Designing a minibinder against a phage gp6-like head-tail connector protein

The target is a phage gp6-like head-tail connector protein.

Target sequence: MKIAAQDLVPLATIKLHLRVEGDSEDTLIELYAESALAWALWYCDNPKLVEPGDFPASFKSALLLLIGHSYANREAIVTGTIAAELPLAVESLLWSSRDWYGPRDEVRV

Starting binder sequence: SDLLKELEAAKQRVKDAANKIQDDVAKNRGRRGPSREDLEKLQEALAAFPKLHEKYQAEKAAQQ

Here is the predicted structure of the unmutated complex.
Amino acid sequence: MKIAAQDLVPLATIKLHLRVEGDSEDTLIELYAESALAWALWYCDNPKLVEPGDFPASFKSALLLLIGHSYANREAIVTGTIAAELPLAVESLLWSSRDWYGPRDEVRV
Amino acid sequence: SDLLKELEAAKQRVKDAANKIQDDVAKNRGRRGPSREDLEKLQEALAAFPKLHEKYQAEKAAQQ
Repeated sequence: MKIAAQDLVPLATIKLHLRVEGDSEDTLIELYAESALAWALWYCDNPKLVEPGDFPASFKSALLLLIGHSYANREAIVTGTIAAELPLAVESLLWSSRDWYGPRDEVRV
Repeated sequence: SDLLKELEAAKQRVKDAANKIQDDVAKNRGRRGPSREDLEKLQEALAAFPKLHEKYQAEKAAQQ
């Protein structure tokens, strides 16, 4: 069974992080959450991440940052440059979840 | 009706791209994980959705 983003970061937790009230954006936020999970799984490329218990708190924090980044960038007006450290902070939080020492085909495309 | 259809299609493209990546990671057999192309498809699909969503919400509100 596939992991749903809500199994890792419930919608209510995401909305608290984003400081969003009401439910009119729930579909949009859920898509950002699923997309953030897919990106993080792409980055980690770790087949040992199977059940919710396999995901450390740092992975869940990275998801919240990714969701926040997507949510902030959906607006028509950007009030500043997207912070360069956001990608770095996300990668730092995902470090322990990457498959550094397992068997792996070295060819990636 | 066309806008709702476009919105539903855009939503499904995001879900399909995300599912492809998750499936590839889960089935990693030591040779390939998900490609950068798969990530680009996800990002492209996600970029299209918010603008359509805003337009649809504005239409439902009748006036902006």

Every structure and outcome here is a computed prediction, and no binding was measured.

The first step gives the binder tryptophan in place of Leu39, which packs against target Trp39 and Trp42, and glutamine in place of Glu54, which has no stable contact. These edits should weaken predicted binding, so the starting design remains the reference, the best so far. The new tryptophan keeps only target Trp39, Gln54 grazes target Val78, and binder Ile21 and Pro34 lose interactions with target Trp42. The larger ring may disturb that packing.

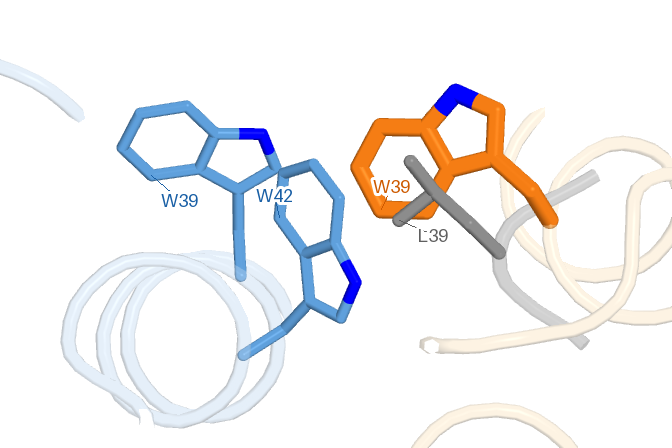
Tryptophan in place of binder Leu39 near target Trp39 and Trp42, with the old side chain gray, the new one orange and target residues blue. These views use one predicted model apiece and draw its polar contacts as dashes; the text counts only contacts that most of the models share.

Next come glutamine in place of Ala18, which grazes target Glu34 and Ala38, and glutamate in place of Pro50, which rests on target Leu28. The pair is predicted to strongly disfavor binding and is dropped. The binder cannot be placed reliably, so contacts offer no explanation, though a charge beside leucine could be costly.

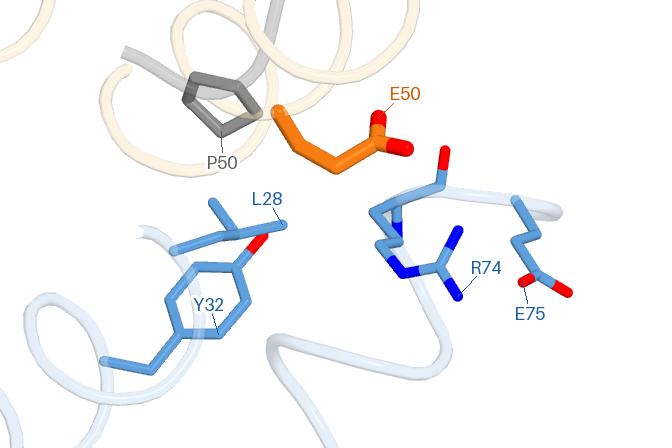
Glutamate in place of binder Pro50, near target Leu28 and Tyr32.

Valine in place of Lys11, which lies against target Leu31, accompanies arginine in place of Pro34, a loop residue that packs and hydrogen-bonds with target Trp42. The variant is modelled as equivalent to the reference, which stands. Both target partners are retained. Arg34 adds a salt bridge to target Asp45 but approaches target Arg98, so attraction and repulsion may cancel.

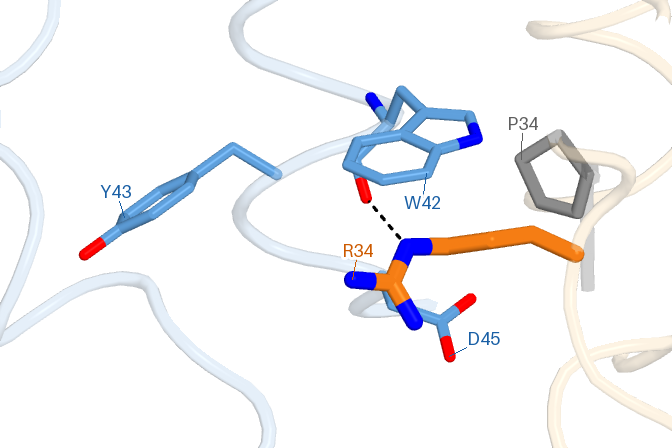
Arginine in place of binder Pro34, near target Trp42 and Asp45.

The next step puts valine in place of Gln22 and tryptophan in place of Gly30. Gln22 packs against target Lys2, Ile3 and Leu41 and hydrogen-bonds to the Ile3 backbone, while Gly30 brushes target Arg104. The edits destabilize the predicted complex and are discarded. Val22 touches target Lys2, Ala38 and Leu41 but cannot make the hydrogen bond, a plausible cost, and Trp30 finds no partner.

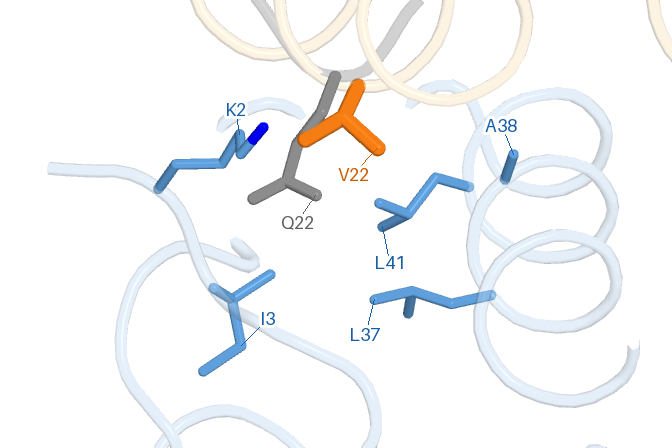
Valine in place of binder Gln22, near target Lys2, Ile3 and Leu41.

Tyrosine in place of Ala26 changes a first-helix residue with no steady target contact. It produces tighter predicted binding and becomes the reference. Tyr26 packs against target Leu41, Pro47 and Leu49 and hydrogen-bonds to the Leu49 backbone. The ring probably covers a nonpolar patch beyond alanine's reach.

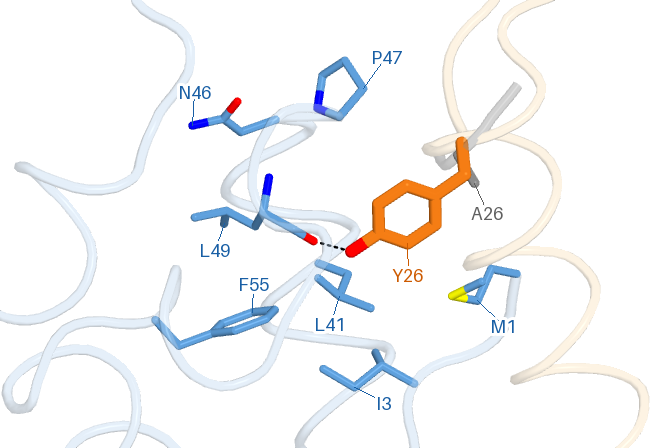
Tyrosine in place of binder Ala26, near target Leu41, Pro47 and Leu49.

Valine in place of Tyr26, the residue on that patch, comes with phenylalanine in place of Asn28, which now has no stable contact. Binding is expected to weaken, so the reference holds. Val26 only brushes target Pro47 and Phe28 engages nothing, suggesting that valine is too short.

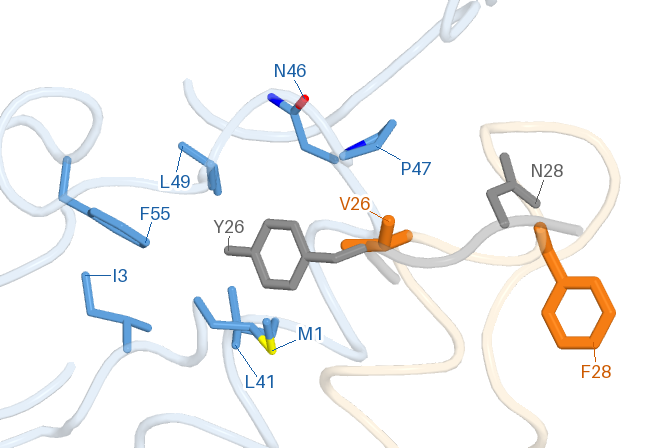
Valine in place of binder Tyr26 and phenylalanine in place of Asn28, with target Leu41, Pro47 and Leu49.

Asparagine in place of Gly33, which skims target Asp45, is paired with tryptophan in place of Lys51, which has no steady partner. The pair disfavors binding in the prediction and is set aside. Asn33 still skims Asp45, Trp51 reaches target Val78, and binder Asn19 leaves target Lys2. These shifts do not clearly explain the decline.

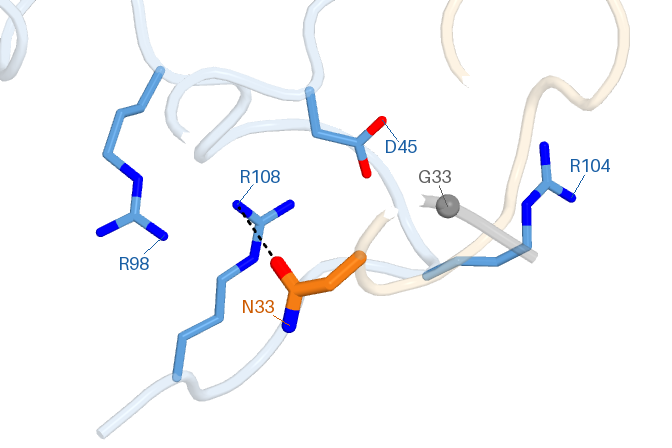
Asparagine in place of binder Gly33, near target Asp45.

Isoleucine in place of Tyr26 is a lone edit to the residue covering target Leu41, Pro47 and Leu49. The variant is modelled as a poorer binder, and tyrosine stays. Ile26 makes only glancing contact with target Met1 and Pro47. Being nonpolar is apparently insufficient without tyrosine's reach.

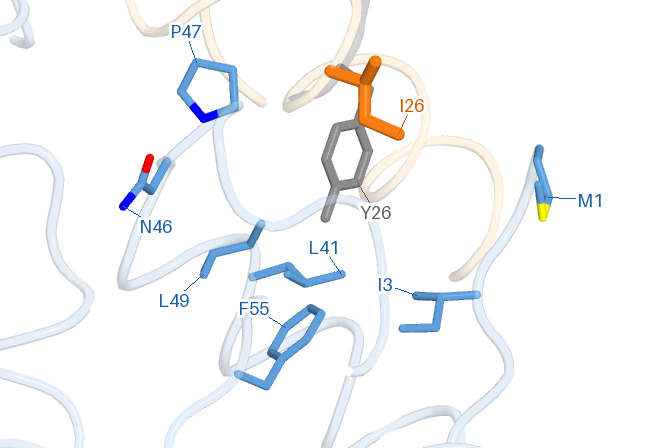
Isoleucine in place of binder Tyr26, near target Met1, Pro47 and Leu49.

Leucine in place of Tyr26, on the same patch, joins glycine in place of Ala18, which lightly touches target Glu34 and Ala38. The predicted complex is greatly destabilized, and neither edit is kept. Leu26 holds only target Pro47, Gly18 grazes Ala38, and binder Val25 loses target Leu41. Glycine may compound the lost packing by loosening the helix.

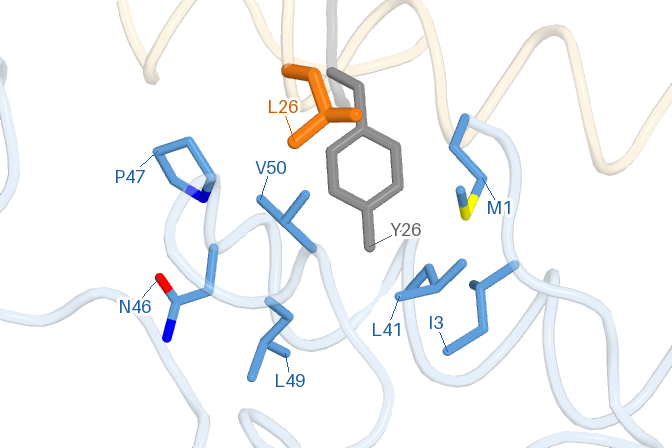
Leucine in place of binder Tyr26, near target Leu41, Pro47 and Leu49.

Arginine in place of Pro34, which rests on target Trp42, now appears alone. Predicted binding is comparable to the reference, so proline remains. Arg34 packs against target Trp42 and Asp45 and hydrogen-bonds to the backbone of target Tyr43, but nearby target Arg98 may again offset the gains.

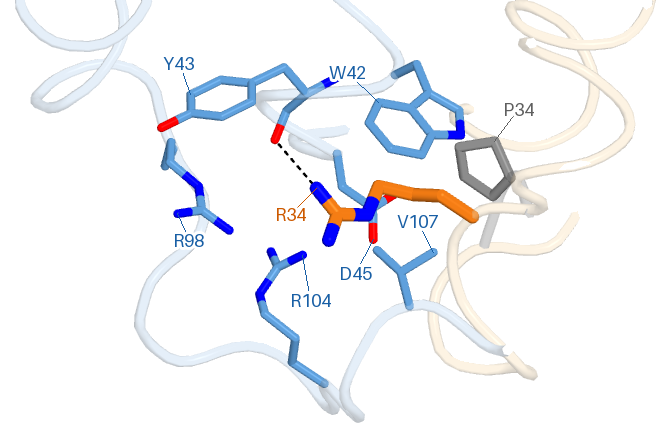
Arginine in place of binder Pro34, near target Trp42, Tyr43, Asp45 and Arg98.

Serine in place of Val25, which contacts target Leu41 and Asp45, comes with isoleucine in place of Leu46, which contacts target Leu31 and Tyr32. Predicted binding should be little different, and the reference stands. Ile46 keeps both partners, while Ser25 makes only light contacts. Binder Tyr26 trades target Pro47 for target Val50 and loses its hydrogen bond, hinting that this bond is dispensable.

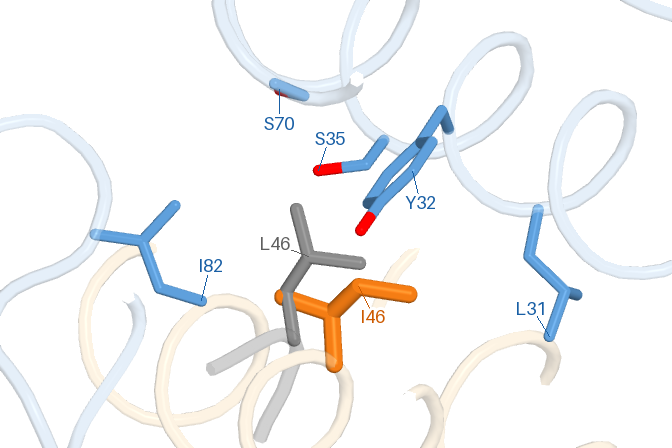
Isoleucine in place of binder Leu46, near target Leu31 and Tyr32.

Next are leucine in place of Lys15, which grazes target Leu31, and methionine in place of Gln43, which grazes target Trp39. The pair favors predicted binding, and both enter the reference. Leu15 packs against target Leu31 and Glu34, and Met43 reaches target Ile82. Either nonpolar side chain could help by burying more surface.

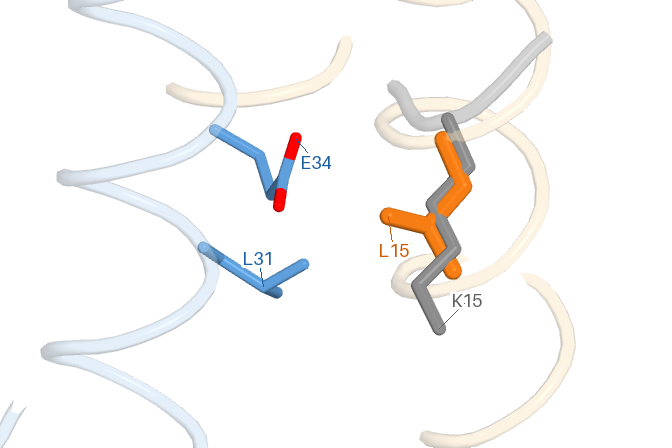
Leucine in place of binder Lys15, near target Leu31 and Glu34.

Leucine in place of Arg29, which brushes target Arg104, accompanies glutamate in place of Arg36, which lies on target Trp42. The variant is computed to bind about as well as the reference and is not adopted. Leu29 has no steady partner and Glu36 scarcely meets Trp42, so neither arginine seems essential.

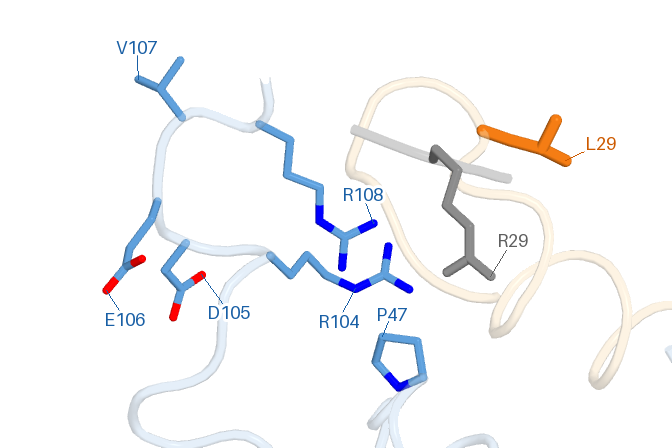
Leucine in place of binder Arg29, near target Pro47 and Arg104.

This step puts proline in place of Arg32, which skims target Arg104, and valine in place of Pro50, which sits on target Leu28. The edits stabilize the predicted complex and are carried forward. Pro32 has no stable contact, Val50 packs against target Tyr32 and Val78, and binder Leu46 shifts from target Leu31 to Ile77. Valine may suit both this nonpolar surface and the second helix better than proline, though Pro32 could also help by stiffening the loop.

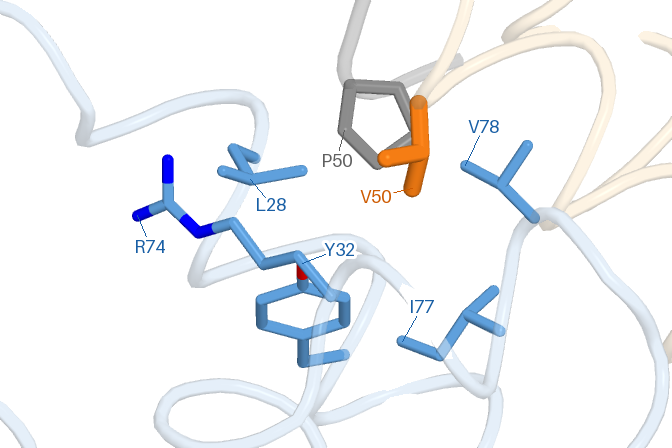
Valine in place of binder Pro50, near target Leu28, Tyr32 and Val78.

Tyrosine in place of Leu46, which touches target Tyr32 and Ile77, comes with isoleucine in place of Val50, which touches target Tyr32 and Val78. Predicted binding is much looser, so both are dropped. Each keeps its partners and adds more, with Tyr46 hydrogen-bonding to target Ser70. However, binder Lys11, Arg36 and Leu42 lose target Leu31, Trp42 and Ser35, respectively. The added bulk may push the binder out of position.

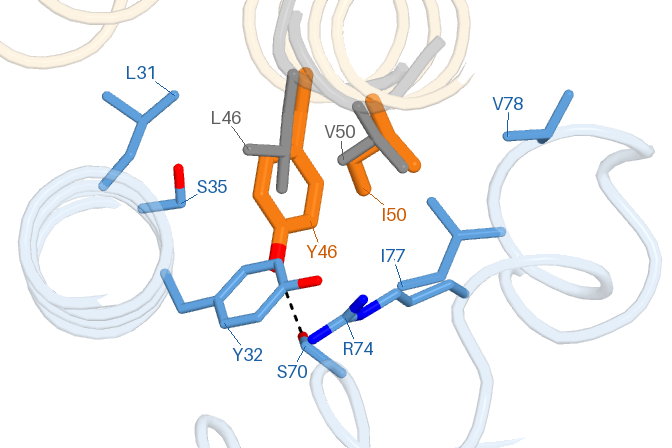
Tyrosine in place of binder Leu46 and isoleucine in place of Val50, near target Tyr32, Ser70, Ile77 and Val78.

Glutamate in place of Ala18, lightly touching target Glu34 and Ala38, joins leucine in place of Arg36, on target Trp42. Binding is expected to be about the same, and the reference stays. Leu36 retains Trp42. Glu18 packs against target Met1, Glu34 and Ala38, but repulsion from Glu34 may cancel the benefit.

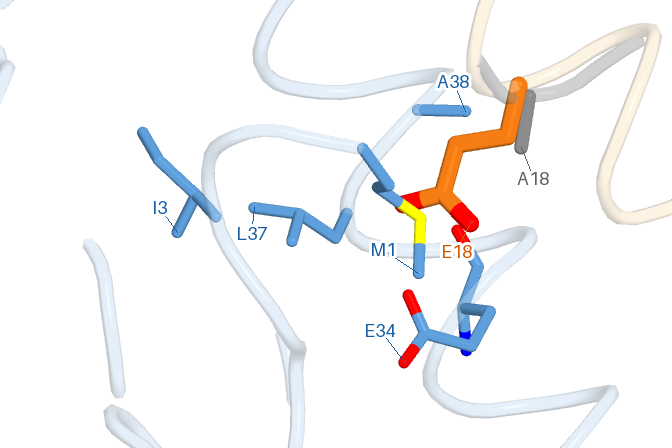
Glutamate in place of binder Ala18, near target Met1, Glu34 and Ala38.

Alanine in place of Arg31 and glycine in place of Pro32 alter loop residues without steady target contacts. Their predicted influence on binding is neutral, and neither is kept. Ala31 finds no partner and Gly32 merely brushes target Arg104. Proline thus looks dispensable here, pointing indirectly to Val50 for the earlier gain.

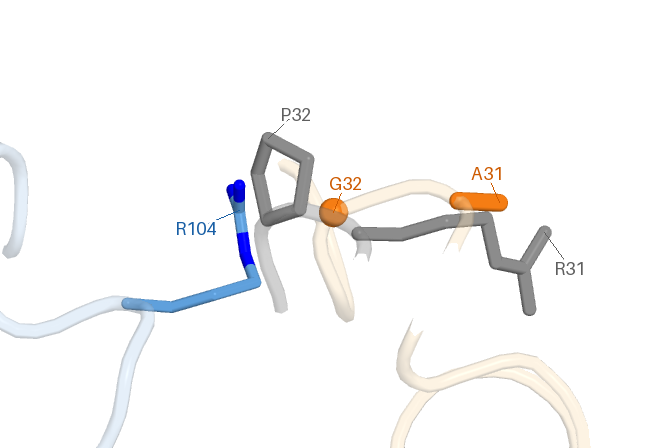
Alanine in place of binder Arg31 and glycine in place of Pro32, near target Arg104.

The best design overall carries Leu15, Tyr26, Pro32, Met43 and Val50. Its interface is modelled with confidence, and its predicted binding is far better than the starting design's.

Final binder sequence: SDLLKELEAAKQRVLDAANKIQDDVYKNRGRPGPSREDLEKLMEALAAFVKLHEKYQAEKAAQQ

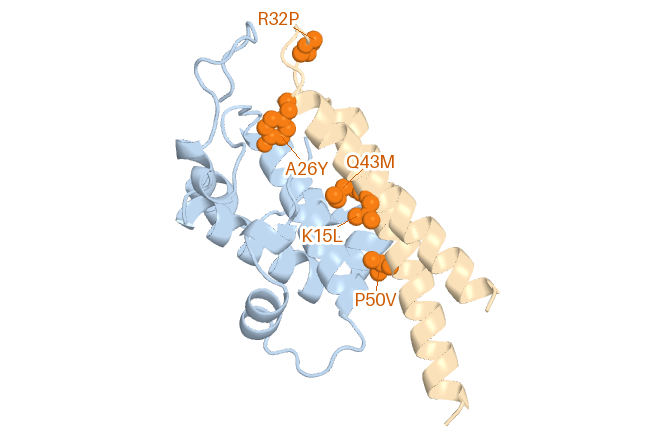
The final complex, with the target pale blue, the binder pale orange and side chains that differ from the start as orange spheres.

The predictions favor well-fitted nonpolar packing along both binder helices. On the first, they favor tyrosine at 26 for the patch around target Pro47 and Leu49, glutamine at 22 for the backbone of target Ile3, and leucine at 15 for target Leu31. Leu15 was only tested with Met43, whose contact with target Ile82 does not persist in the final model. Binder Ile21, Pro34 and Leu39 surround target Trp42. On the second helix, the predictions favor moderately sized nonpolar residues at 46 and 50 against target Tyr32, Ile77 and Val78, with binder Phe49 covering target Leu28 and Leu31.

They argue against smaller aliphatic residues at 26 and, less certainly because the edits were paired, against tryptophan at 39, valine at 22, glycine at 18, glutamate at 50 and enlarging 46 and 50 together. Loop positions 29, 31, 32 and 34 tolerate the changes tried, but new contacts that bring like charges together yield no predicted gain.